Editing a minibinder against a MarR-type protein

A tryptophan offers its broad indole ring at the binding site of this target, an HTH marR-type domain-containing protein from Geobacteraceae. The helical site also holds a tyrosine, a proline, a phenylalanine and several polar or charged residues.

Target sequence: MWKQGEPRLDNSLDFNLVKVVNKLRCQIGRELKHLDITSEQWGVLARLWEQDGLNQKELAEKLLKDQANTTRILDKLVKKGWVQRVDALNDRRAYLIYLTDEGKRIVQEAYPLVFTVKDKVAKGFTDLEIESLKAMLNRVLQNLG

Starting minibinder, 63 residues long: SKEQSEGKVAKILMKVFNEYEPKSLEEAIEKARKKGVSPESVRSFARKNFDNPDAFLKFFSKR

Here is the predicted structure of the unmutated complex.
Amino acid sequence: MWKQGEPRLDNSLDFNLVKVVNKLRCQIGRELKHLDITSEQWGVLARLWEQDGLNQKELAEKLLKDQANTTRILDKLVKKGWVQRVDALNDRRAYLIYLTDEGKRIVQEAYPLVFTVKDKVAKGFTDLEIESLKAMLNRVLQNLG
Amino acid sequence: SKEQSEGKVAKILMKVFNEYEPKSLEEAIEKARKKGVSPESVRSFARKNFDNPDAFLKFFSKR
Repeated sequence: MWKQGEPRLDNSLDFNLVKVVNKLRCQIGRELKHLDITSEQWGVLARLWEQDGLNQKELAEKLLKDQANTTRILDKLVKKGWVQRVDALNDRRAYLIYLTDEGKRIVQEAYPLVFTVKDKVAKGFTDLEIESLKAMLNRVLQNLG
Repeated sequence: SKEQSEGKVAKILMKVFNEYEPKSLEEAIEKARKKGVSPESVRSFARKNFDNPDAFLKFFSKR
């Protein structure tokens, strides 16, 4: 016997997580549009701001993206003059990835705008609610291995 | 509220680190206060976004 009411796919946990991620990406992209930075490009730039000198494999891993997608984003950032590839020392492996001086400058302009998105995300929540939500999201991440 | 937005705090801290290169959280707070950001807003921002003062300093320091 079926339960009362139909299943609601738009109310599932995984569908709601996808909606939140897509909305967040749109908000970041909107905030950074005047700097000509897409949300995907921002992901790369922010990671390099935290730690440059990664090879492309390491960078793709930190972004949770495949290497081909990472290479396409990097090619665009190199063409914009924000990122550069430097030959790896000692074994001629993949390039090491660095922000250029212009890349550092554009990241410094972008970060305050990204922090305004964080203000929107947290609006109306207490600090305790935010910590609880982060803990629950971390449990989901652990379940996904 | 009395707490300033994270966007405003981040903007001023970027300027502070570019201009003064502070070597401690307390120096960054002092310089930010002179630019119109309260000490409490900087401390709150640092606690919410970073594990410790060294992580805060590493994030904002020139590279």

All structures and binding outcomes here are computational estimates, and none has been measured. Each mutant is built from the running best, initially the starting design, and its edits are dropped unless said to carry forward.

Mutant 1 combines A10T, F45A and F59Y. The binder's A10 rests against target P112 and F115, its F45 against F115, and its F59 against W49 and Y111. Swapping in these edits is predicted to leave a much weaker binder. No reliable binding pose emerges. Removing a ring while enlarging the other contacting side chains may spoil the nonpolar fit.

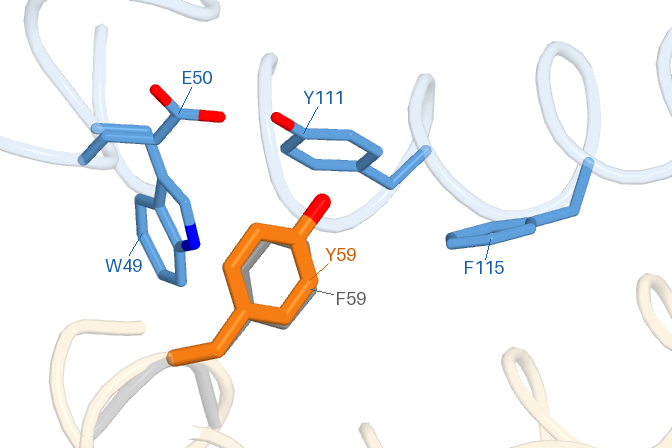
F59Y, laid onto the earlier pose, with the old side chain gray, the new one orange and target W49, E50, Y111 and F115 blue. The close-ups each come from a single predicted structure, whose polar contacts are dashed; the text counts only contacts that most of the models share.

Mutant 2 carries N18K, F59E and R63D. Binder N18 hydrogen-bonds to target Q108, while binder F59 and R63 make backbone hydrogen bonds with target W49 and K104, respectively. Placed in the running best, these edits shift predicted binding very unfavorably. The pose is uncertain, but a carboxylate is probably a poor substitute for a ring among aromatic neighbors.

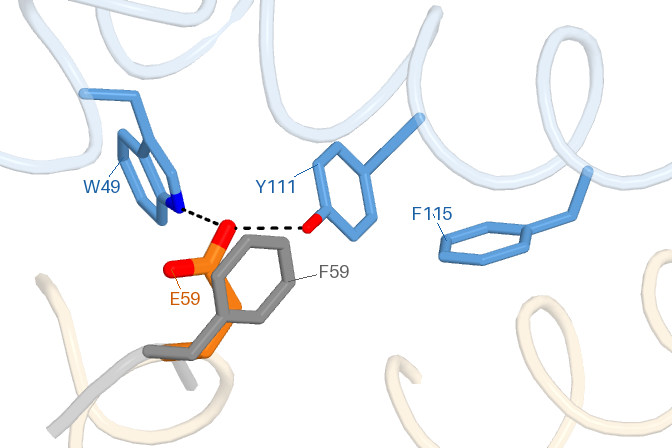
F59E with target W49, Y111 and F115.

Mutant 3 pairs K48I with F59Y. Binder K48 forms a salt bridge with target D127, and F59 lies against the target's W49 and Y111. In the prediction, this variant looks like a far worse binder than the running best. With no dependable pose, the lost charge pair and the added hydroxyl both remain suspects.

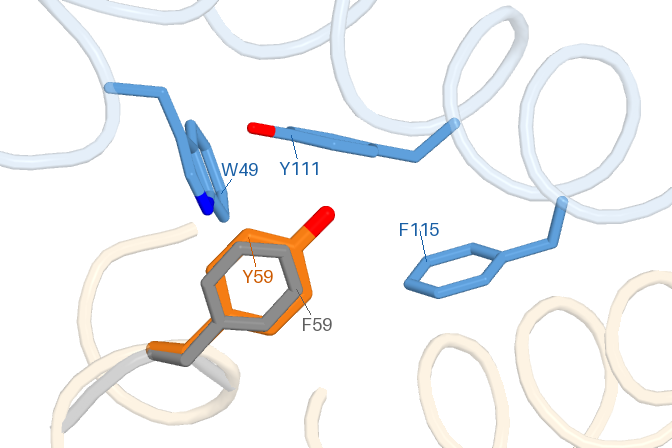
F59Y, laid onto the earlier pose, with target W49, Y111 and F115.

Mutant 4 introduces E6K, K11V and R63I. Binder E6 contacts target F115 and D119, K11 leans on target P112, and R63 bonds to target K104. Predicted affinity decreases sharply following these edits. The binder cannot be placed with confidence, so contacts do not explain the loss.

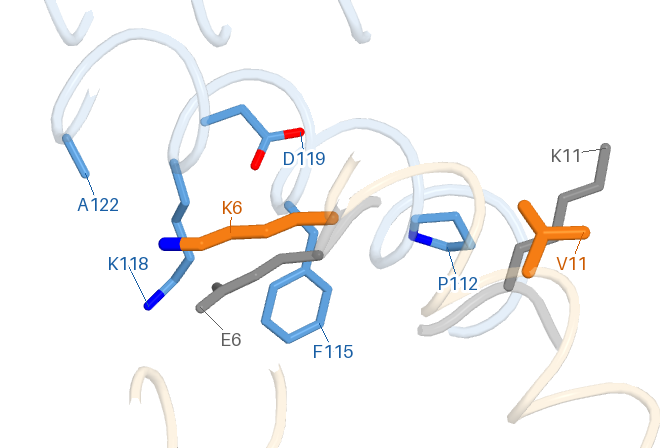
E6K and K11V with target P112, F115, K118 and D119.

Mutant 5 brings M14Y, N18H and R63F. On binder helix 1, M14 touches target Q108 and Y111 and N18 bonds to Q108, while the terminal R63 meets target K104. Relative to the running best, the edits make the modelled interaction much weaker. No clear pose results, and the added rings may be too bulky together.

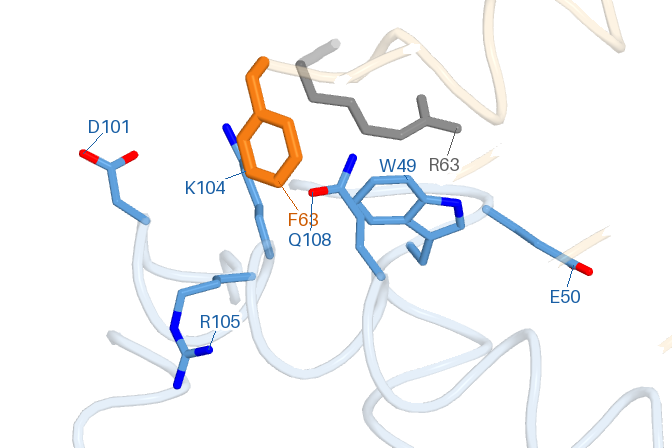
R63F with target W49, E50, K104 and Q108.

Mutant 6 contains K11P, K48R and R63F, at positions touching target P112, D127 and K104, respectively. Swapping them in is expected to leave a weaker binder. The pose is unresolved. Arginine keeps the charge at 48, whereas proline removes a backbone hydrogen-bond donor and could distort helix 1.

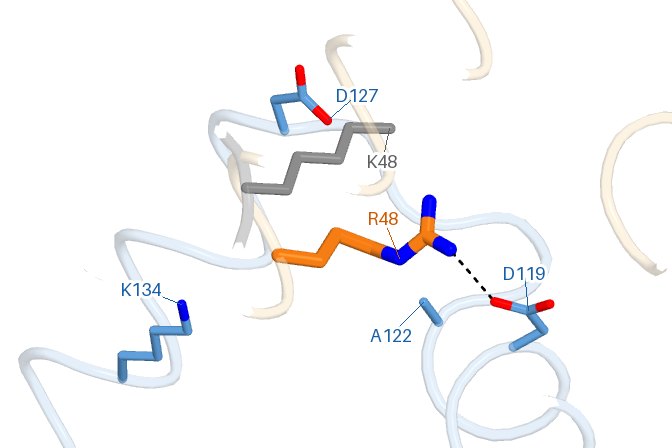
K48R with target D119, A122, D127 and K134.

Mutant 7 pairs E6S with Y20S. Binder E6 touches target F115 and makes a backbone hydrogen bond with target D119, holding like charges close together; Y20 has no lasting target contact. Placed in the running best, the pair shifts predicted binding favorably, and both edits carry forward. S6 keeps the F115 contact and backbone bond and adds a hydrogen bond to D119. Binder M14 now reaches target W49, and binder N49 and F59 reach target F115, though G7 loses its backbone bond to D119. Trading repulsion for a hydrogen bond is the likely benefit, but Y20S may contribute.

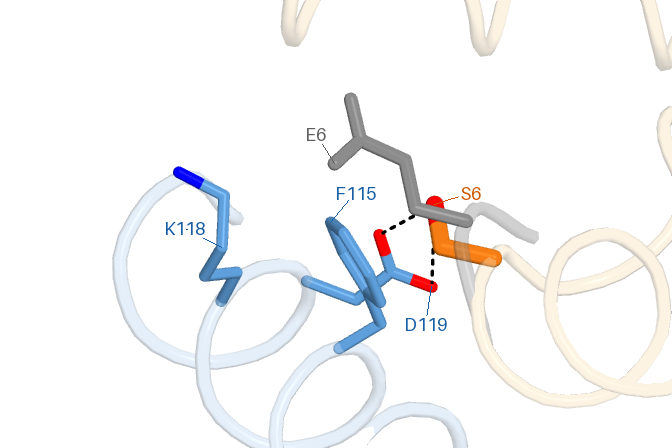
E6S with target F115, K118 and D119.

Mutant 8 makes Q4F and S38D in binder loops that have no regular contact with the target. The modelled variant looks like a worse binder than the running best. Neither new residue engages the target. Binder K62 gains a hydrogen bond to the backbone of target W49 while M14 loses touch with that tryptophan, suggesting an indirect effect.

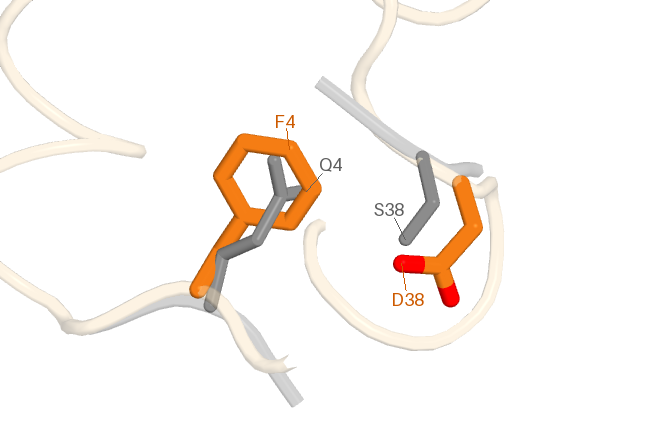
Q4F and S38D, with no target residue near enough to draw.

Mutant 9 combines S5A, N18L and F59L. Binder S5 grazes target D119, N18 bonds to target Q108, and F59 nestles against target W49, Y111 and F115. Computed affinity falls steeply following these edits. The binder adopts a different pose, with A5 brushing target D127 and L18 on target P112. L59 still touches W49 and Y111 but lacks the F115 contact and the backbone bond to W49. Losing directional bonds along with the ring may let the binder slide.

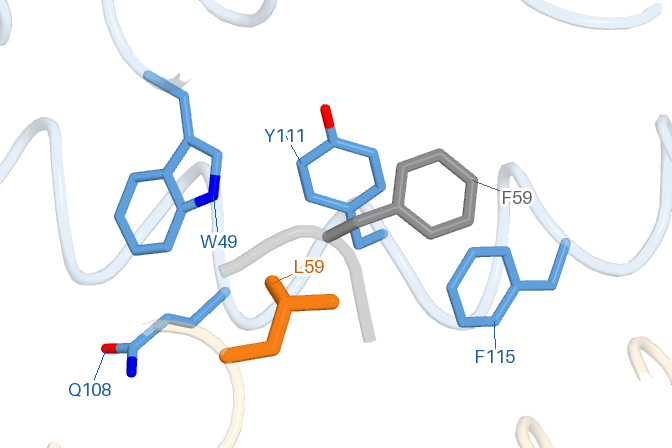
F59L, with the old binder laid onto the new pose, beside target W49, Q108, Y111 and F115.

Mutant 10 carries G7A and N49G. Binder G7 skims target P112, F115, T116 and D119, and binder N49 rests on F115. Relative to the running best, the predicted interaction becomes far weaker. No trustworthy pose is found. A methyl group might crowd the close approach at 7, while glycine at 49 removes a contacting side chain and may loosen helix 3.

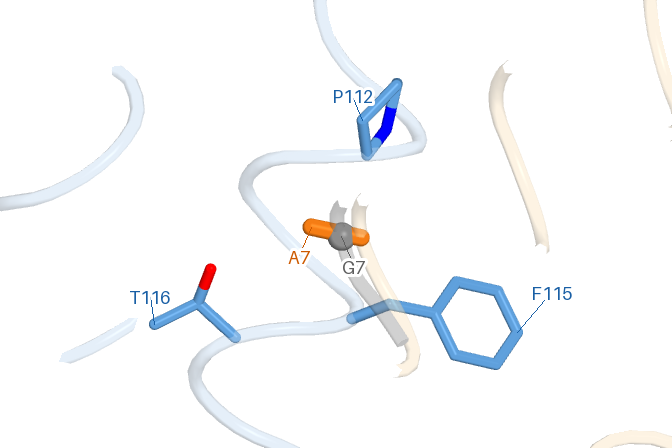
G7A with target P112, F115 and T116.

Mutant 11 introduces M14P, F45Y and R63I. Binder M14 touches target W49, Q108 and Y111, F45 touches target F115, and R63 now contacts target K104 and the W49 backbone. Swapping in this set is predicted to give a far weaker binder. Its placement is uncertain, though proline within helix 1 is a plausible cause.

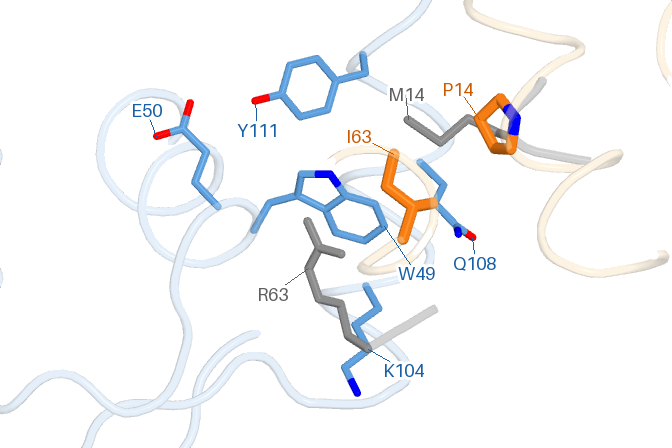
R63I and M14P, laid onto the earlier pose, with target W49, K104, Q108 and Y111.

Mutant 12 pairs N49R with F59Y, at binder positions that both touch target F115. In the running best, these edits shift computed binding strongly for the worse, leaving no credible pose. Every mutant containing F59Y has fared badly, which suggests that the hydroxyl suits this aromatic patch poorly, although the edit never appears alone.

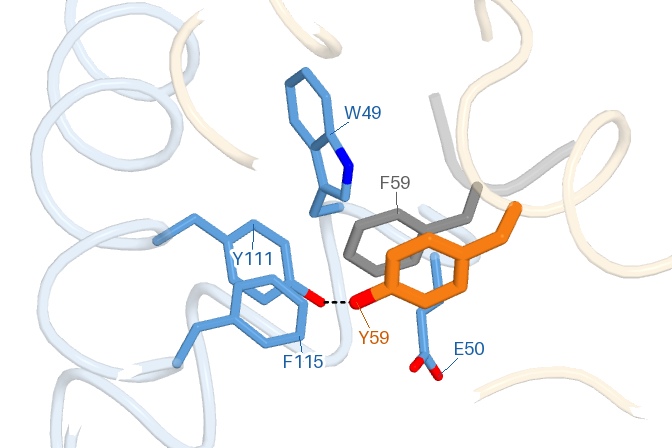
F59Y with target W49, E50, Y111 and F115.

Mutant 13 brings M14F, A46V and P53E. Binder M14 lies against target W49, Q108 and Y111, while A46 and P53 make no persistent target contact. In the prediction, the variant looks like a better binder than the running best, and all three edits carry forward. F14 retains the methionine's partners and adds target P112; V46 and E53 stay off the interface. A flat, wholly nonpolar ring probably fills this surface more fully, though the other edits could help through the binder's fold. The earlier M14Y differed in both its hydroxyl and its companion edits.

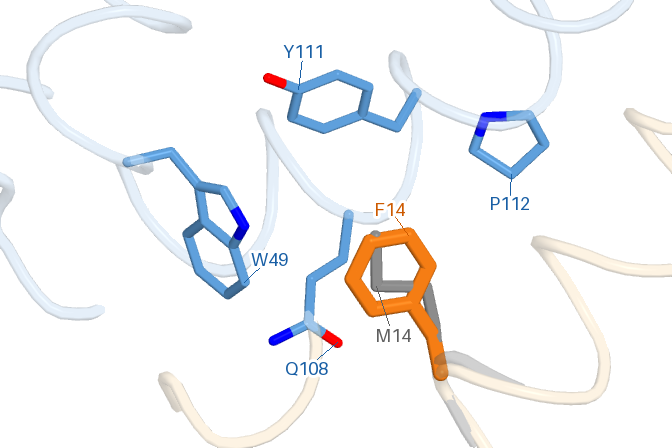
M14F with target W49, Q108, Y111 and P112.

Mutant 14 makes E21P in a binder loop and S61G in helix 4, where neither old residue consistently touches the target. Predicted affinity drops greatly against the running best. There is no reliable pose, and contacts offer no explanation; altered backbone flexibility may disturb the fold.

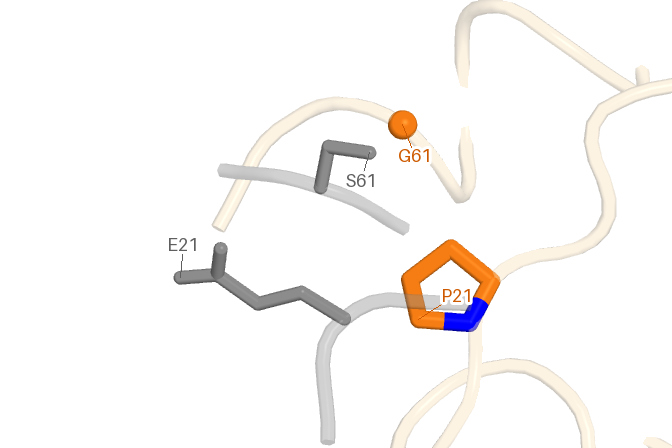
S61G and E21P, with no target residue near enough to draw.

Mutant 15 combines S6E and F14Q. Binder S6 hydrogen-bonds to target D119, and F14 spans target W49, Q108, Y111 and P112. Relative to the running best, these edits make the computed interaction much weaker. The pose is uncertain, but glutamate presumably restores the repulsion with D119, while glutamine gives up the ring's nonpolar surface.

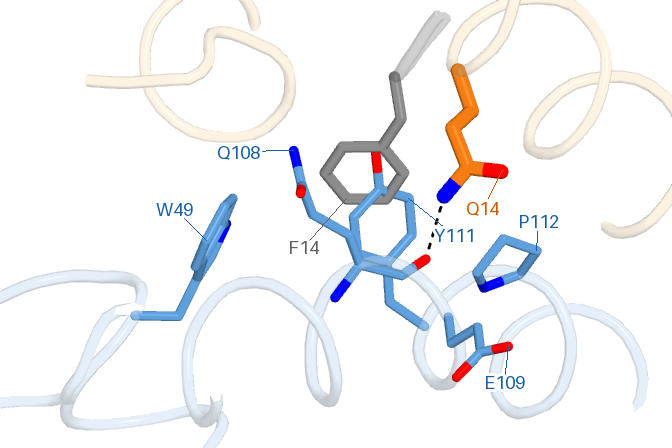
F14Q with target W49, Q108, Y111 and P112.

Mutant 16 pairs F14I with K62Y. Binder F14 meets the target's W49 and Y111 rings, while K62 has no stable target partner. Swapping in the pair is expected to leave a much weaker binder. I14 touches only target Q108 and P112, and Y62 gains no lasting contact. The shorter, branched isoleucine seems unable to reach the aromatic residues.

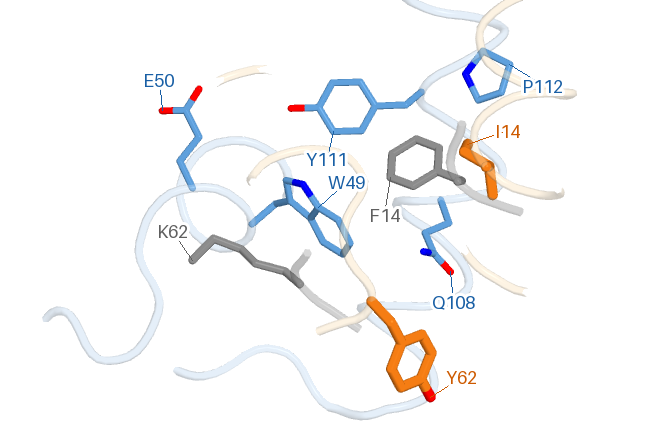
F14I and K62Y with target W49, Q108, Y111 and P112.

Mutant 17 contains A10W, F14L and N49Y. Binder A10 sits against target P112 and F115, F14 covers the adjoining patch, and N49 touches F115. Placed in the running best, the edits shift predicted binding very unfavorably. W10 spreads onto target Q108 and Y111, while L14 keeps only target W49 and Q108. Binder Y49 adds contact with target K118 and a hydrogen bond to target D119. However, N18 loses its bond to Q108, and F59 trades F115 for target E50. The added bulk may displace contacts worth more than those it creates.

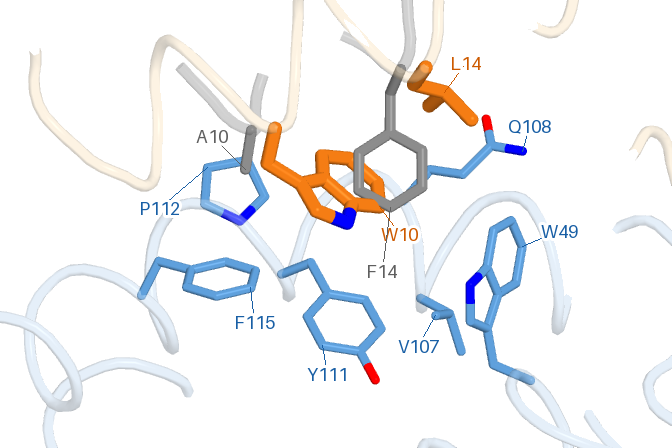
A10W and F14L with target W49, Q108, Y111, P112 and F115.

Mutant 18 makes R33E in binder helix 2 and S44E in helix 3, both without sustained target contact. The modelled variant looks like neither a better nor a worse binder, so the running best stays. Neither glutamate engages the target, which probably explains why the charge changes are tolerated.

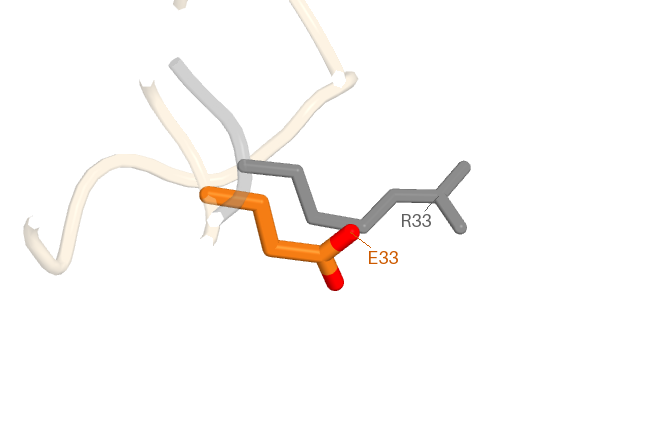
R33E, with no target residue near enough to draw.

Mutant 19 carries G7M, R47E and N49R. Binder G7 lightly brushes the target around P112 and T116, R47 forms a salt bridge with target D127 in this design, and N49 touches target F115. Predicted affinity decreases following these edits. M7 presses against P112 and T116, and R49 keeps F115 while pairing with target D119. E47 loses the D127 bridge, however, and binder S6 loses its F115 contact and backbone bond to D119. These losses appear to outweigh the gains.

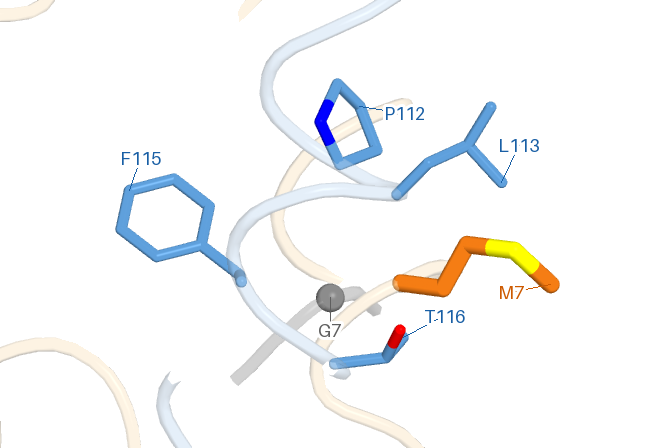
G7M with target P112, L113, F115 and T116.

The best design overall is mutant 13, which carries E6S, M14F, Y20S, A46V and P53E. It is predicted to bind far better than the starting design, with a confidently modelled interface.

Final sequence: SKEQSSGKVAKILFKVFNESEPKSLEEAIEKARKKGVSPESVRSFVRKNFDNEDAFLKFFSKR

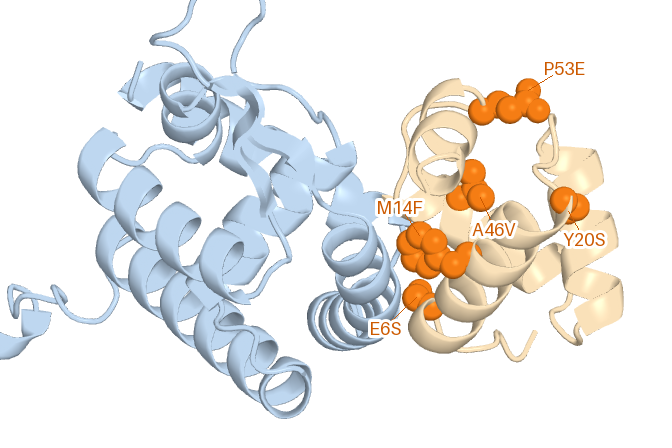
The final complex, with the target pale blue, the binder pale orange and side chains that differ from the start as orange spheres.

The predictions favor a binder that covers the target's W49, Y111, P112 and F115 with well-fitted nonpolar side chains. Phenylalanines at binder positions 14 and 59 span this surface, supported by a small alanine at 10, K11 against P112, and F45 and N49 against F115. Around it, they favor complementary polar partners: a small, neutral hydrogen-bonding residue at 6 for target D119, asparagine at 18 for target Q108, and a positive charge on helix 3 for target D127. Glycine remains the best-supported choice at 7.

The predictions argue against an acid facing target D119, aliphatic or more polar replacements at 14 and 59, bulk at 10, and new prolines or glycines within helices. Because every mutant combines edits, each of these preferences is an inference about its position.